The target is a bacterial YbjN domain-containing protein.

Target sequence: MVDKIETLEQVAGVLESQGYDARLVSGEAVMVDVGGSEHPFAAVVTKNDNGAEFVLTCQLATLGDIEEDLSAQFMLAALDANTAIRPFAFAVISDTDDPALAEPEQWPVVLTSSIPVGDLSEGELCVAMDGLWSALTAAAPVLKLGITK

Starting binder sequence: MSRISKRELRELFIESMKRVDLPEVQRRFPGEELTEDELAAQLSKVRARLGLEYLEEYGPDAGAKPQR

Co-folded model of the target and the binder:
């Protein structure tokens, strides 16, 4: 069955119907676990500023988790990987809103993508979630470059 | 237009990690009182390591959904 998904409440409902652990938070975001109940990755779905896209963001680590002497190597590998994991990309969520209060080591390193809202179907949302998993699987060797042991 | 801030996004990730990874942090630091910053750092470290291990062992065969 194909639904026209326009709201975050609908995103949460569709994801739940597909077996995901998804929930609407304060009407502003959907929290969803990805990758099975034992080792879920946390993903968040929000709307962008103009409401035309859902933004899917999945945290892999923080900058503080990346060994300092491996940081440049990790960043270069992540930029290179971005050419192969479309529509997802590595990104850092910098806290530029209040930089005096935020330490860069706390900034999330994420995979992120956008999904157009217009006529979004249940099937298209599920394809996006499968795409996230594919990107996560491809990101593992990159993440390993920055995390020792 | 409704938006969460980057700070709020970070807080949502921390809350998710608490739900899943707090027992592992408590197991690694038994009886220790961690500050909020120390706890967040340890939660993140545990998540990154366990997540990487899961992806390396099961990732190609598993999938995004919790059940199959």
């Amino acid at each position: 069955m194909v639904d026209k998904i326009e709201t975050l409440e609908q995103v949460a409902g569709v994801l739940e119907s597909q077996g995901y652990d998804a929930r609407l938070v304060s009407g502003e975001a959907v929290m969803v676990d990805v990758g099975g109940s034992e080792h879920p990755f946390a993903a968040v779905v929000t709307k962008n500023d103009n409401g035309a896209e859902f933004v899917l963001t999945c945290q892999l680590a923080t900058l503080g988790d990346i060994e300092e002497d491996l940081s440049a190597q990790f960043m270069l590998a992540a930029l290179d990987a971005n050419t192969a994991i479309r529509p997802f990309a590595f990104a850092v969520i910098s806290d530029t809103d209040d930089p005096a209060l935020a330490e860069p080591e706390q900034w999330p390193v994420v995979l992120t993508s956008s999904i157009p809202v217009g006529d979004l179907s249940e099937g298209e949302l599920c394809v996006a979630m499968d795409g996230l998993w594919s990107a996560l699987t491809a990101a593992a060797p990159v993440l390993k470059l920055g995390i020792t042991k | 237009m409704s938006r969460i801030s980057k700070r709020e996004l970070r807080e949502l990730f921390i809350e998710s990690m608490k739900r899943v990874d707090l027992p592992e942090v408590q197991r690694r630091f038994p009886g220790e009182e961690l500050t909020e910053d120390e706890l967040a750092a340890q939660l993140s470290k545990v998540r990154a390591r366990l997540g990487l291990e899961y992806l390396e062992e099961y990732g190609p065969d598993a999938g995004a959904k919790p059940q199959r």

All structures and binding outcomes described here are computational predictions rather than measurements.

## Design 1: Ile14 and Phe29

The predicted verdict on mutating the binder's isoleucine 14 to threonine and phenylalanine 29 to histidine is much weaker binding. Neither original residue holds a steady contact with the target, and the variant cannot be placed reliably. Both replacements are more polar and might disturb the binder's own fold. The starting design remains the incumbent.

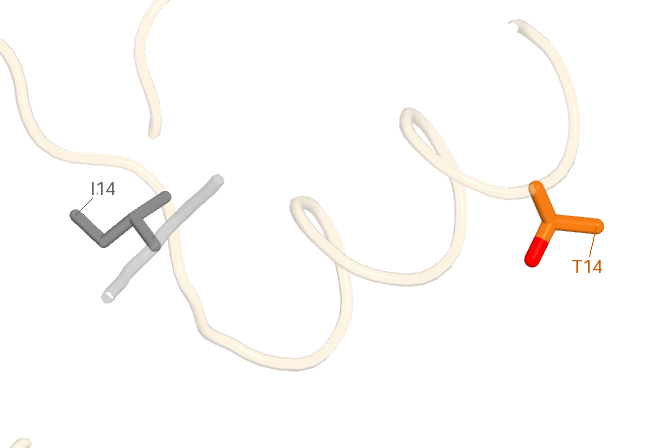
Isoleucine 14 to threonine, overlaid on the earlier pose, with the old side chain gray and the new orange; target residues, blue in close-ups, are too distant to appear. Each close-up shows one of several predicted models, with close polar atoms joined by dashes; the text goes by what most predictions agree on, which may be fewer bonds.

## Design 2: Leu52 and Pro66

The variant with leucine 52 to tyrosine and proline 66 to leucine is predicted to bind less strongly and is discarded. Tyr52 retains the target's Ala140 and Lys144 and reaches Leu143 and Ile147, while the binder's Leu66 gives up packing against target Tyr20. The contacts do not reveal which mutation is responsible.

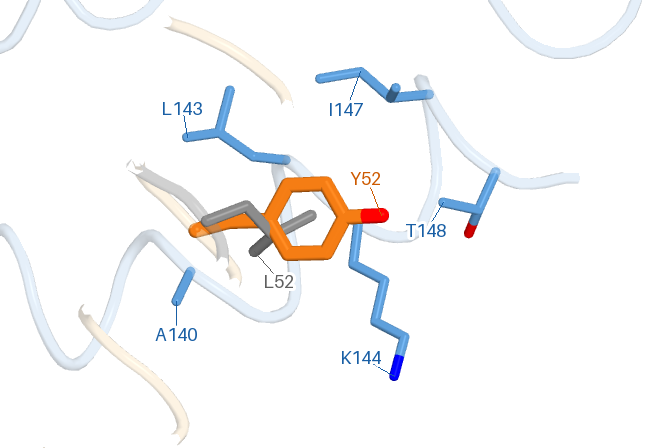
Leucine 52 to tyrosine, beside target Ala140, Leu143, Lys144 and Ile147.

## Design 3: Ala48 and Leu55

Set against the incumbent, the variant with alanine 48 to tryptophan and leucine 55 to tryptophan is predicted to be a far weaker binder and is dropped. Position 48 trades the target's Ala61 for Ile147, and position 55 exchanges target Phe41 and Ala140 for Gly35 and Thr137. Neighbouring contacts also lapse, suggesting that the bulky rings displace the binder's second helix.

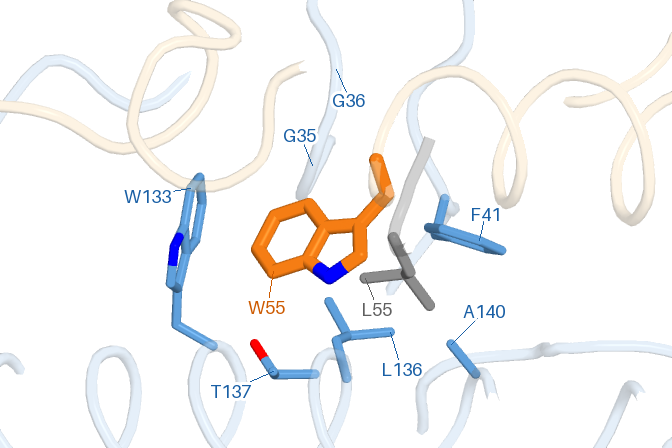
Leucine 55 to tryptophan, among target Phe41, Trp133, Leu136 and Ala140.

## Design 4: Val20

With valine 20 to phenylalanine, predicted affinity rises. In the first helix, valine meets only the target's Pro40, whereas phenylalanine also lies against Asp33, and binder Phe13 gains target Pro108. The larger ring plausibly covers surface that valine cannot reach. This design becomes the incumbent.

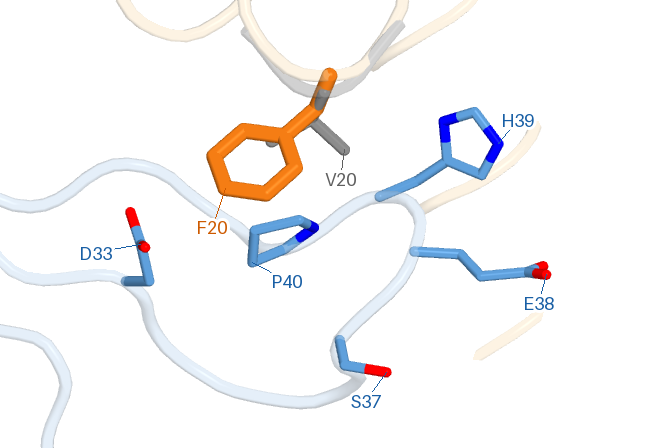
Valine 20 to phenylalanine, near target Asp33, His39 and Pro40.

## Design 5: Leu12 and Leu52

The pairing of leucine 12 to phenylalanine with leucine 52 to glutamate greatly underperforms the incumbent in predicted binding and is rejected. The leucines rest against the target's Met31 and Val44, and Ala140 and Lys144, respectively. No dependable complex emerges for the variant, so crowding at 12 and charge on a largely nonpolar surface at 52 remain conjectures.

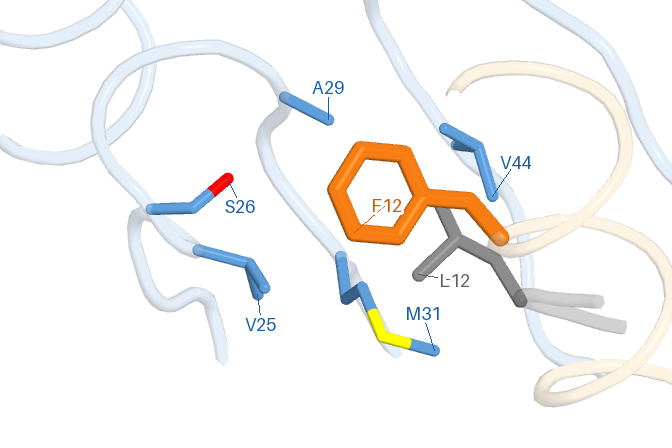
Leucine 12 to phenylalanine, with target Val25, Met31 and Val44.

## Design 6: Leu12

For leucine 12 to alanine, the computed verdict is a large loss of binding. Alanine keeps the target's Val44 but no longer reaches Met31, and binder Ala62 leaves target Trp133. Because the mutation stands alone, it suggests that this first-helix site needs substantial hydrophobic bulk. Leucine stays.

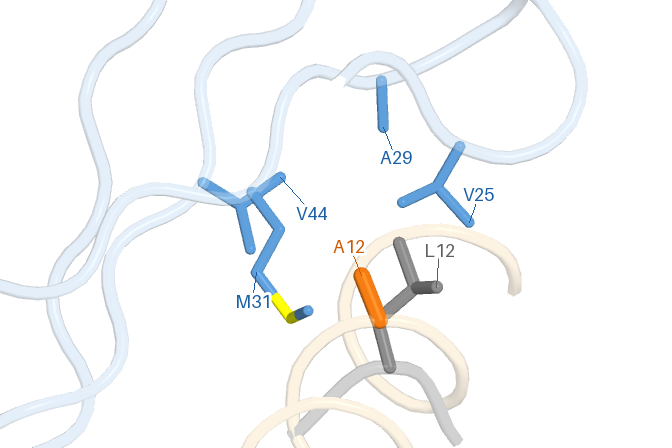
Leucine 12 to alanine, facing target Val25, Met31 and Val44.

## Design 7: Ser44 and Leu55

The variant with serine 44 to leucine and leucine 55 to glutamine is expected to bind far less strongly and is set aside. In the incumbent, Ser44 hydrogen-bonds to target Thr62 and Asp65, while Leu55 sits among target Phe41, Trp133, Leu136 and Ala140. Each mutation reverses its site's polarity, a plausible cause, although the variant's placement is too uncertain to inspect.

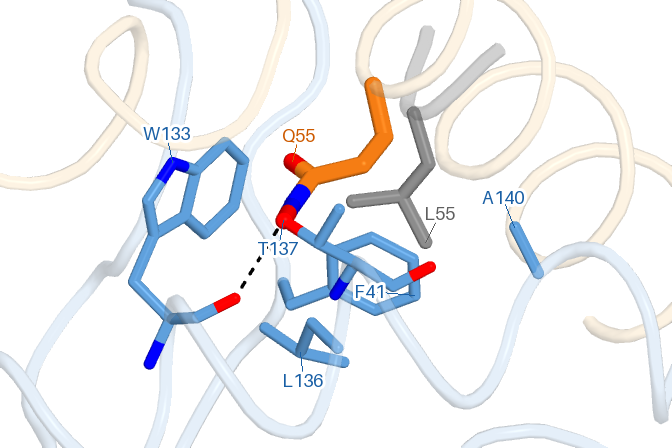
Leucine 55 to glutamine, with target Phe41, Trp133, Leu136 and Ala140.

## Design 8: Arg10

Compared with the incumbent, the arginine 10 to lysine variant is modelled as a roughly equivalent binder. Lysine loses arginine's hydrogen bond to target Gln106 but still lies against that residue, adding contact with target Pro108 and a salt bridge to Asp95. These changes appear to balance, and arginine is retained.

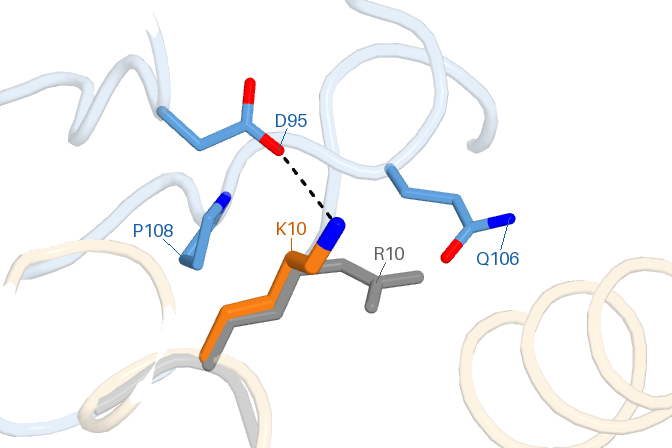
Arginine 10 to lysine, near target Asp95, Gln106 and Pro108.

## Design 9: Ala64 and Gln67

With alanine 64 to proline and glutamine 67 to arginine, computed affinity rises. Pro64 preserves alanine's packing against target Tyr20 and Trp133 and its backbone hydrogen bond to Gly35, while position 67 only grazes the target before and after. Proline may stiffen the binder's tail in its bound shape, but neither mutation is isolated. Both are carried forward.

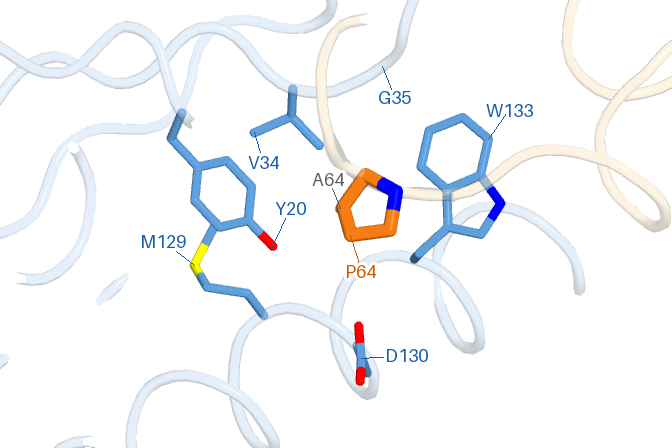
Alanine 64 to proline, beside target Tyr20, Gly35 and Trp133.

## Design 10: Ser16 and Gly51

The combination of serine 16 to phenylalanine and glycine 51 to asparagine is predicted to underperform the incumbent and is not kept. Both positions previously made only glancing contact. Phe16 now covers target Met31 and Pro40 through Ala42, and Asn51 hydrogen-bonds to target His39 and Leu60. However, binder Phe20 loses its contacts with target Asp33 and His39, so the additions may compete with existing interactions.

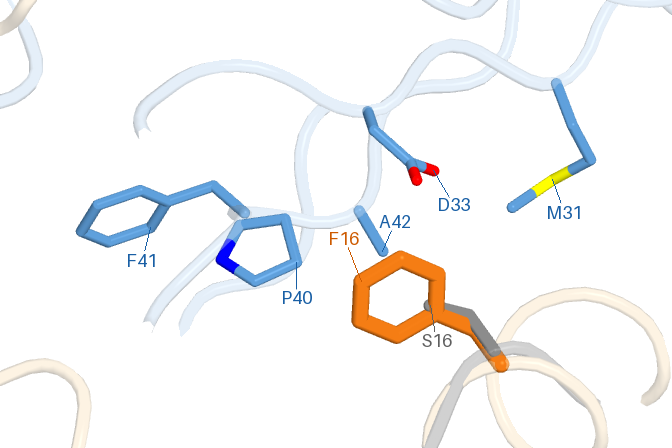
Serine 16 to phenylalanine, with target Met31, Pro40, Phe41 and Ala42.

## Design 11: Arg10 and Ser44

For arginine 10 to isoleucine with serine 44 to leucine, predicted binding worsens sharply, and the incumbent stands. Ile10 keeps the target's Leu101 and Pro108 but loses Gln106. Leu44 replaces hydrogen bonds to target Thr62 and Asp65 with packing against Thr62 and Gln106. Leaving those polar groups unpartnered may be costly, consistent with design 7.

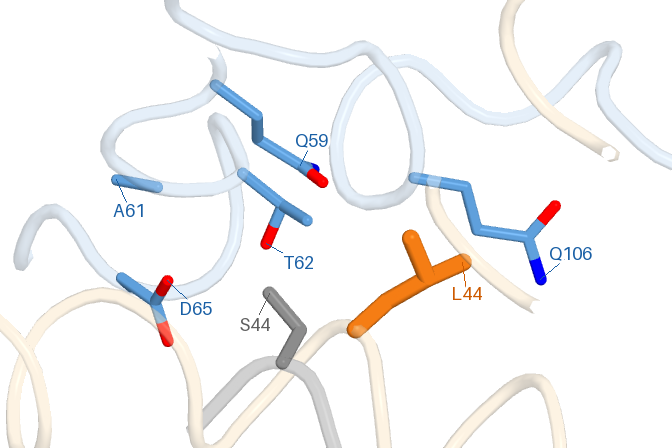
Serine 44 to leucine, near target Thr62, Asp65 and Gln106.

## Design 12: Arg3 and Asp21

The variant with arginine 3 to lysine and aspartate 21 to tyrosine is expected to bind less strongly and is discarded. Binder Arg3 hydrogen-bonds to the target backbone from Lys47 to Asp49, and binder Asp21 to target His39. Their replacements merely brush the surface, so positive charge alone seems insufficient to preserve arginine's contacts.

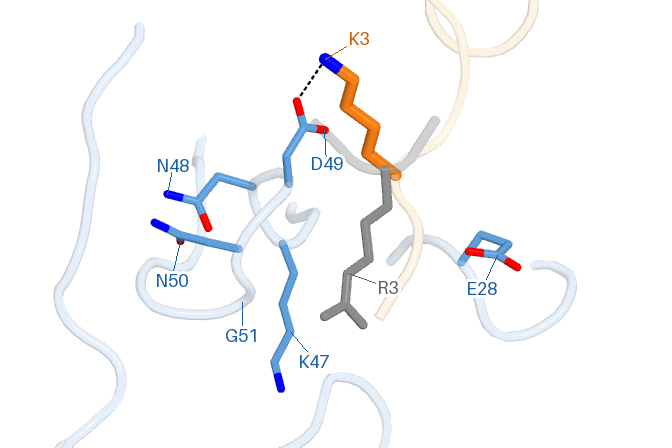
Arginine 3 to lysine, beside target Lys47, Asn48 and Asp49.

## Design 13: Ile4 and Lys45

Relative to the incumbent, the variant with isoleucine 4 to glutamine and lysine 45 to leucine is predicted to be a comparable binder. Gln4 gives up isoleucine's contact with target Glu28 and Thr46, and Leu45 rests against target Asp65 in place of a backbone hydrogen bond. Both sites may be tolerant, unless the effects cancel. Neither mutation is adopted.

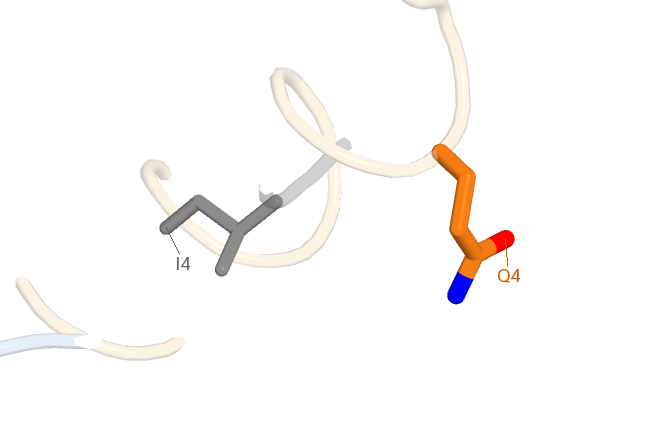
Isoleucine 4 to glutamine, with the old binder overlaid on the new pose and no target residue near enough to draw.

## Design 14: Leu50 and Pro66

With leucine 50 to lysine and proline 66 to glycine, modelled affinity rises, giving a new incumbent. Where leucine leaned on target His39, Lys50 hydrogen-bonds to the backbone of Glu38 and His39, and an amine plausibly suits this polar loop better. Gly66 leaves target Gly19 and Tyr20 to skim Gly35 and Gly36, while binder Lys45 gains a salt bridge to target Asp65. The mutations' contributions cannot be separated.

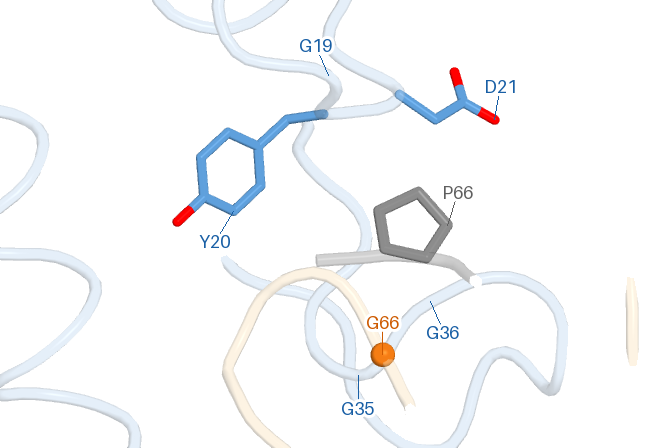
Proline 66 to glycine, with target Gly19, Tyr20, Gly35 and Gly36.

## Design 15: Arg7 and Gly63

Together, arginine 7 to glutamate and glycine 63 to glutamate underperform the incumbent in computed binding and are dropped. Arg7 lies against target Asp98 and Ala100, whereas Glu7 scarcely reaches target Asp95, and binder position 63 remains peripheral. Repulsion from this acidic target loop is a reasonable, though unproven, explanation.

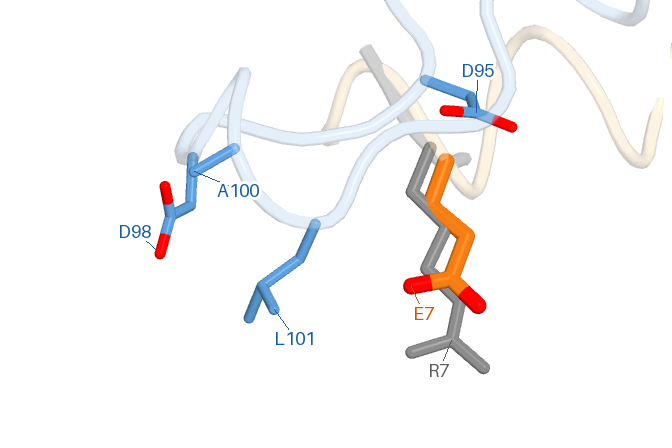
Arginine 7 to glutamate, near target Asp95, Asp98 and Ala100.

## Design 16: Tyr54

The predicted verdict on tyrosine 54 to tryptophan is weaker binding. Tyrosine hydrogen-bonds to the backbone of target Gly35 and fits against Glu38, Pro40 and Trp133, whereas tryptophan meets only Glu38 and His39. The smaller, hydroxyl-bearing ring seems better suited to bridging the target's loop and helix, and it is retained.

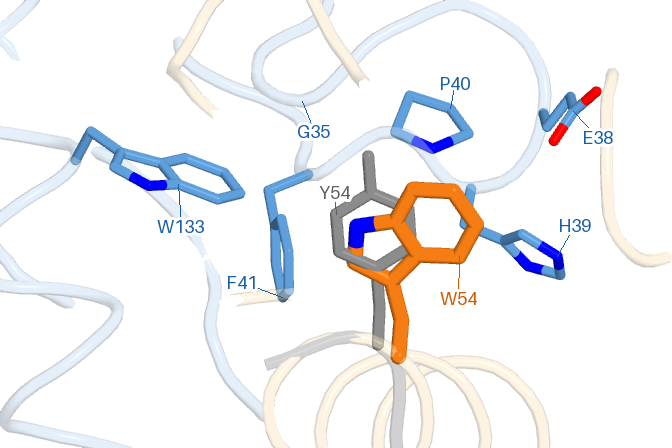
Tyrosine 54 to tryptophan, among target Gly35, Glu38, His39, Pro40 and Trp133.

## Design 17: Gly63 and Gly66

The variant with glycine 63 to serine and glycine 66 to methionine is predicted to bind less strongly and is rejected. Ser63 stays marginal, but Met66 gains a backbone hydrogen bond to target Gly19 and packing against Asp21, Gly36, Ser37 and His39. Meanwhile, binder Ala62 and Pro64 lose packing against target Trp133 and Met129, respectively, so glycine's flexibility may help seat the tail.

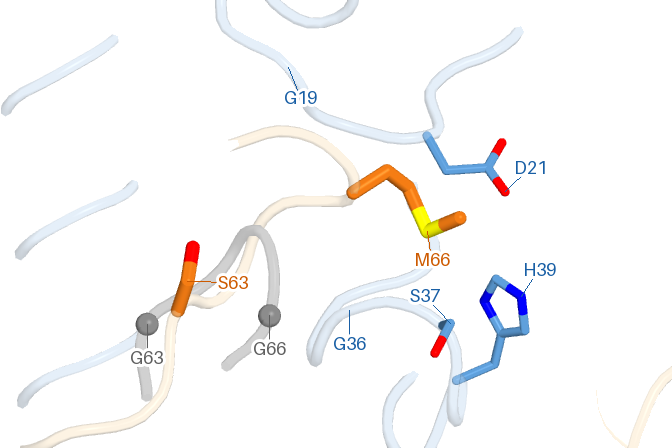
Glycine 66 to methionine and glycine 63 to serine, with the old binder overlaid on the new pose, near target Gly19, Asp21, Ser37 and His39.

## Design 18: Leu12 and Pro64

Set against the incumbent, the variant with leucine 12 to valine and proline 64 to leucine is modelled as a weaker binder and is not kept. Val12 retains target Met31 and Val44 but falls short of Val25. Leu64 loses proline's hold on target Tyr20, Met129 and Trp133, along with the backbone bond to Gly35. Either mutation could account for the decline.

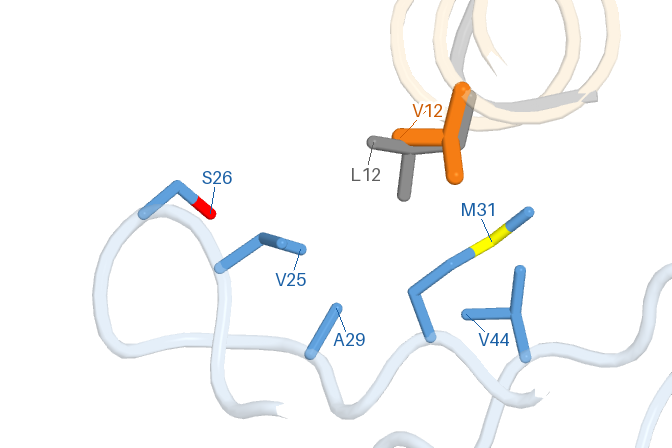
Leucine 12 to valine, facing target Val25, Met31 and Val44.

## Design 19: Ser44 and Leu55

With serine 44 to asparagine and leucine 55 to tryptophan, predicted affinity falls steeply, and the incumbent stands. Asn44 hydrogen-bonds to target Gln59 instead of Thr62 and Asp65, and binder Lys45 loses its salt bridge. Trp55 keeps leucine's partners and adds target Thr137, so the cost may lie in the disrupted polar network or in crowding that the contacts do not show.

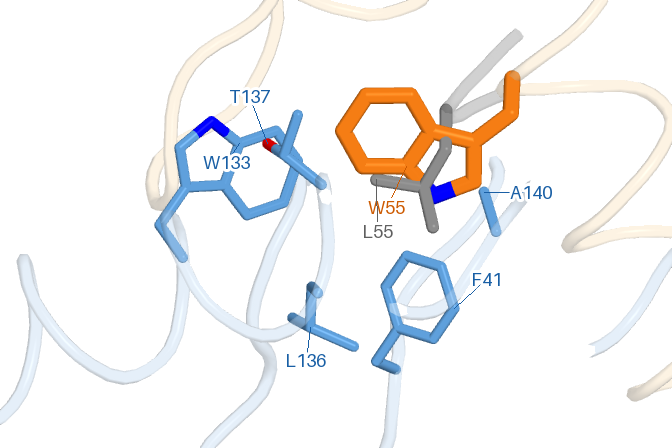
Leucine 55 to tryptophan, with target Phe41, Trp133, Leu136, Thr137 and Ala140.

## The final design and the target's preferences

The best overall is design 14, which is predicted to bind far better than the starting binder. It carries valine 20 to phenylalanine, leucine 50 to lysine, alanine 64 to proline, proline 66 to glycine and glutamine 67 to arginine.

Final binder sequence: MSRISKRELRELFIESMKRFDLPEVQRRFPGEELTEDELAAQLSKVRARKGLEYLEEYGPDAGPKGRR

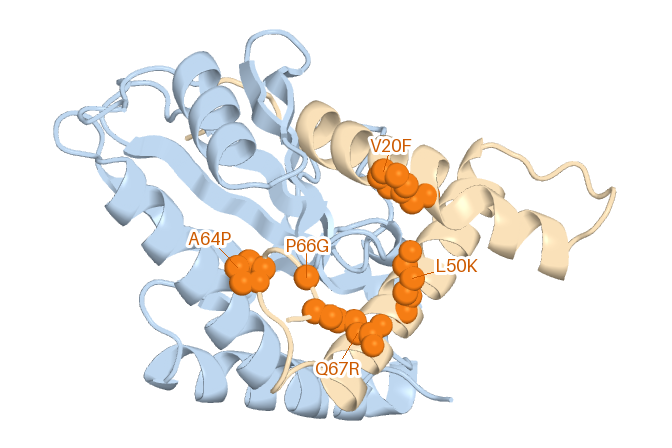
The final complex, with the target pale blue, the binder pale orange and side chains that differ from the start as orange spheres.

The predictions favor a medium-sized hydrophobic anchor on each binder helix: Leu12 against the target's Val25, Met31 and Val44, and Leu55 against its Phe41, Trp133, Leu136 and Ala140. Binder Phe13, never varied, and Leu52 extend this packing. Along the target loop from Gly35 to Pro40, they favor phenylalanine at binder position 20 and hydrogen-bond donors in Lys50 and Tyr54. Elsewhere they favor a small hydroxyl at 44 for target Thr62 and Asp65, arginine at 3, positive side chains at 7 and 10, and a tail with Pro64 against target Tyr20 and Trp133 and glycines at 63 and 66. Only positions 10, 12, 20 and 54 are tested alone, so the other preferences are less certain.

The predictions disfavor shrinking binder Leu12, placing tryptophan at 54 or 55, making 52 or 55 polar, enlarging Ser44, and presenting negative charge to the target's acidic loop around Asp98. They also disfavor added bulk that gains new contacts at the expense of established ones.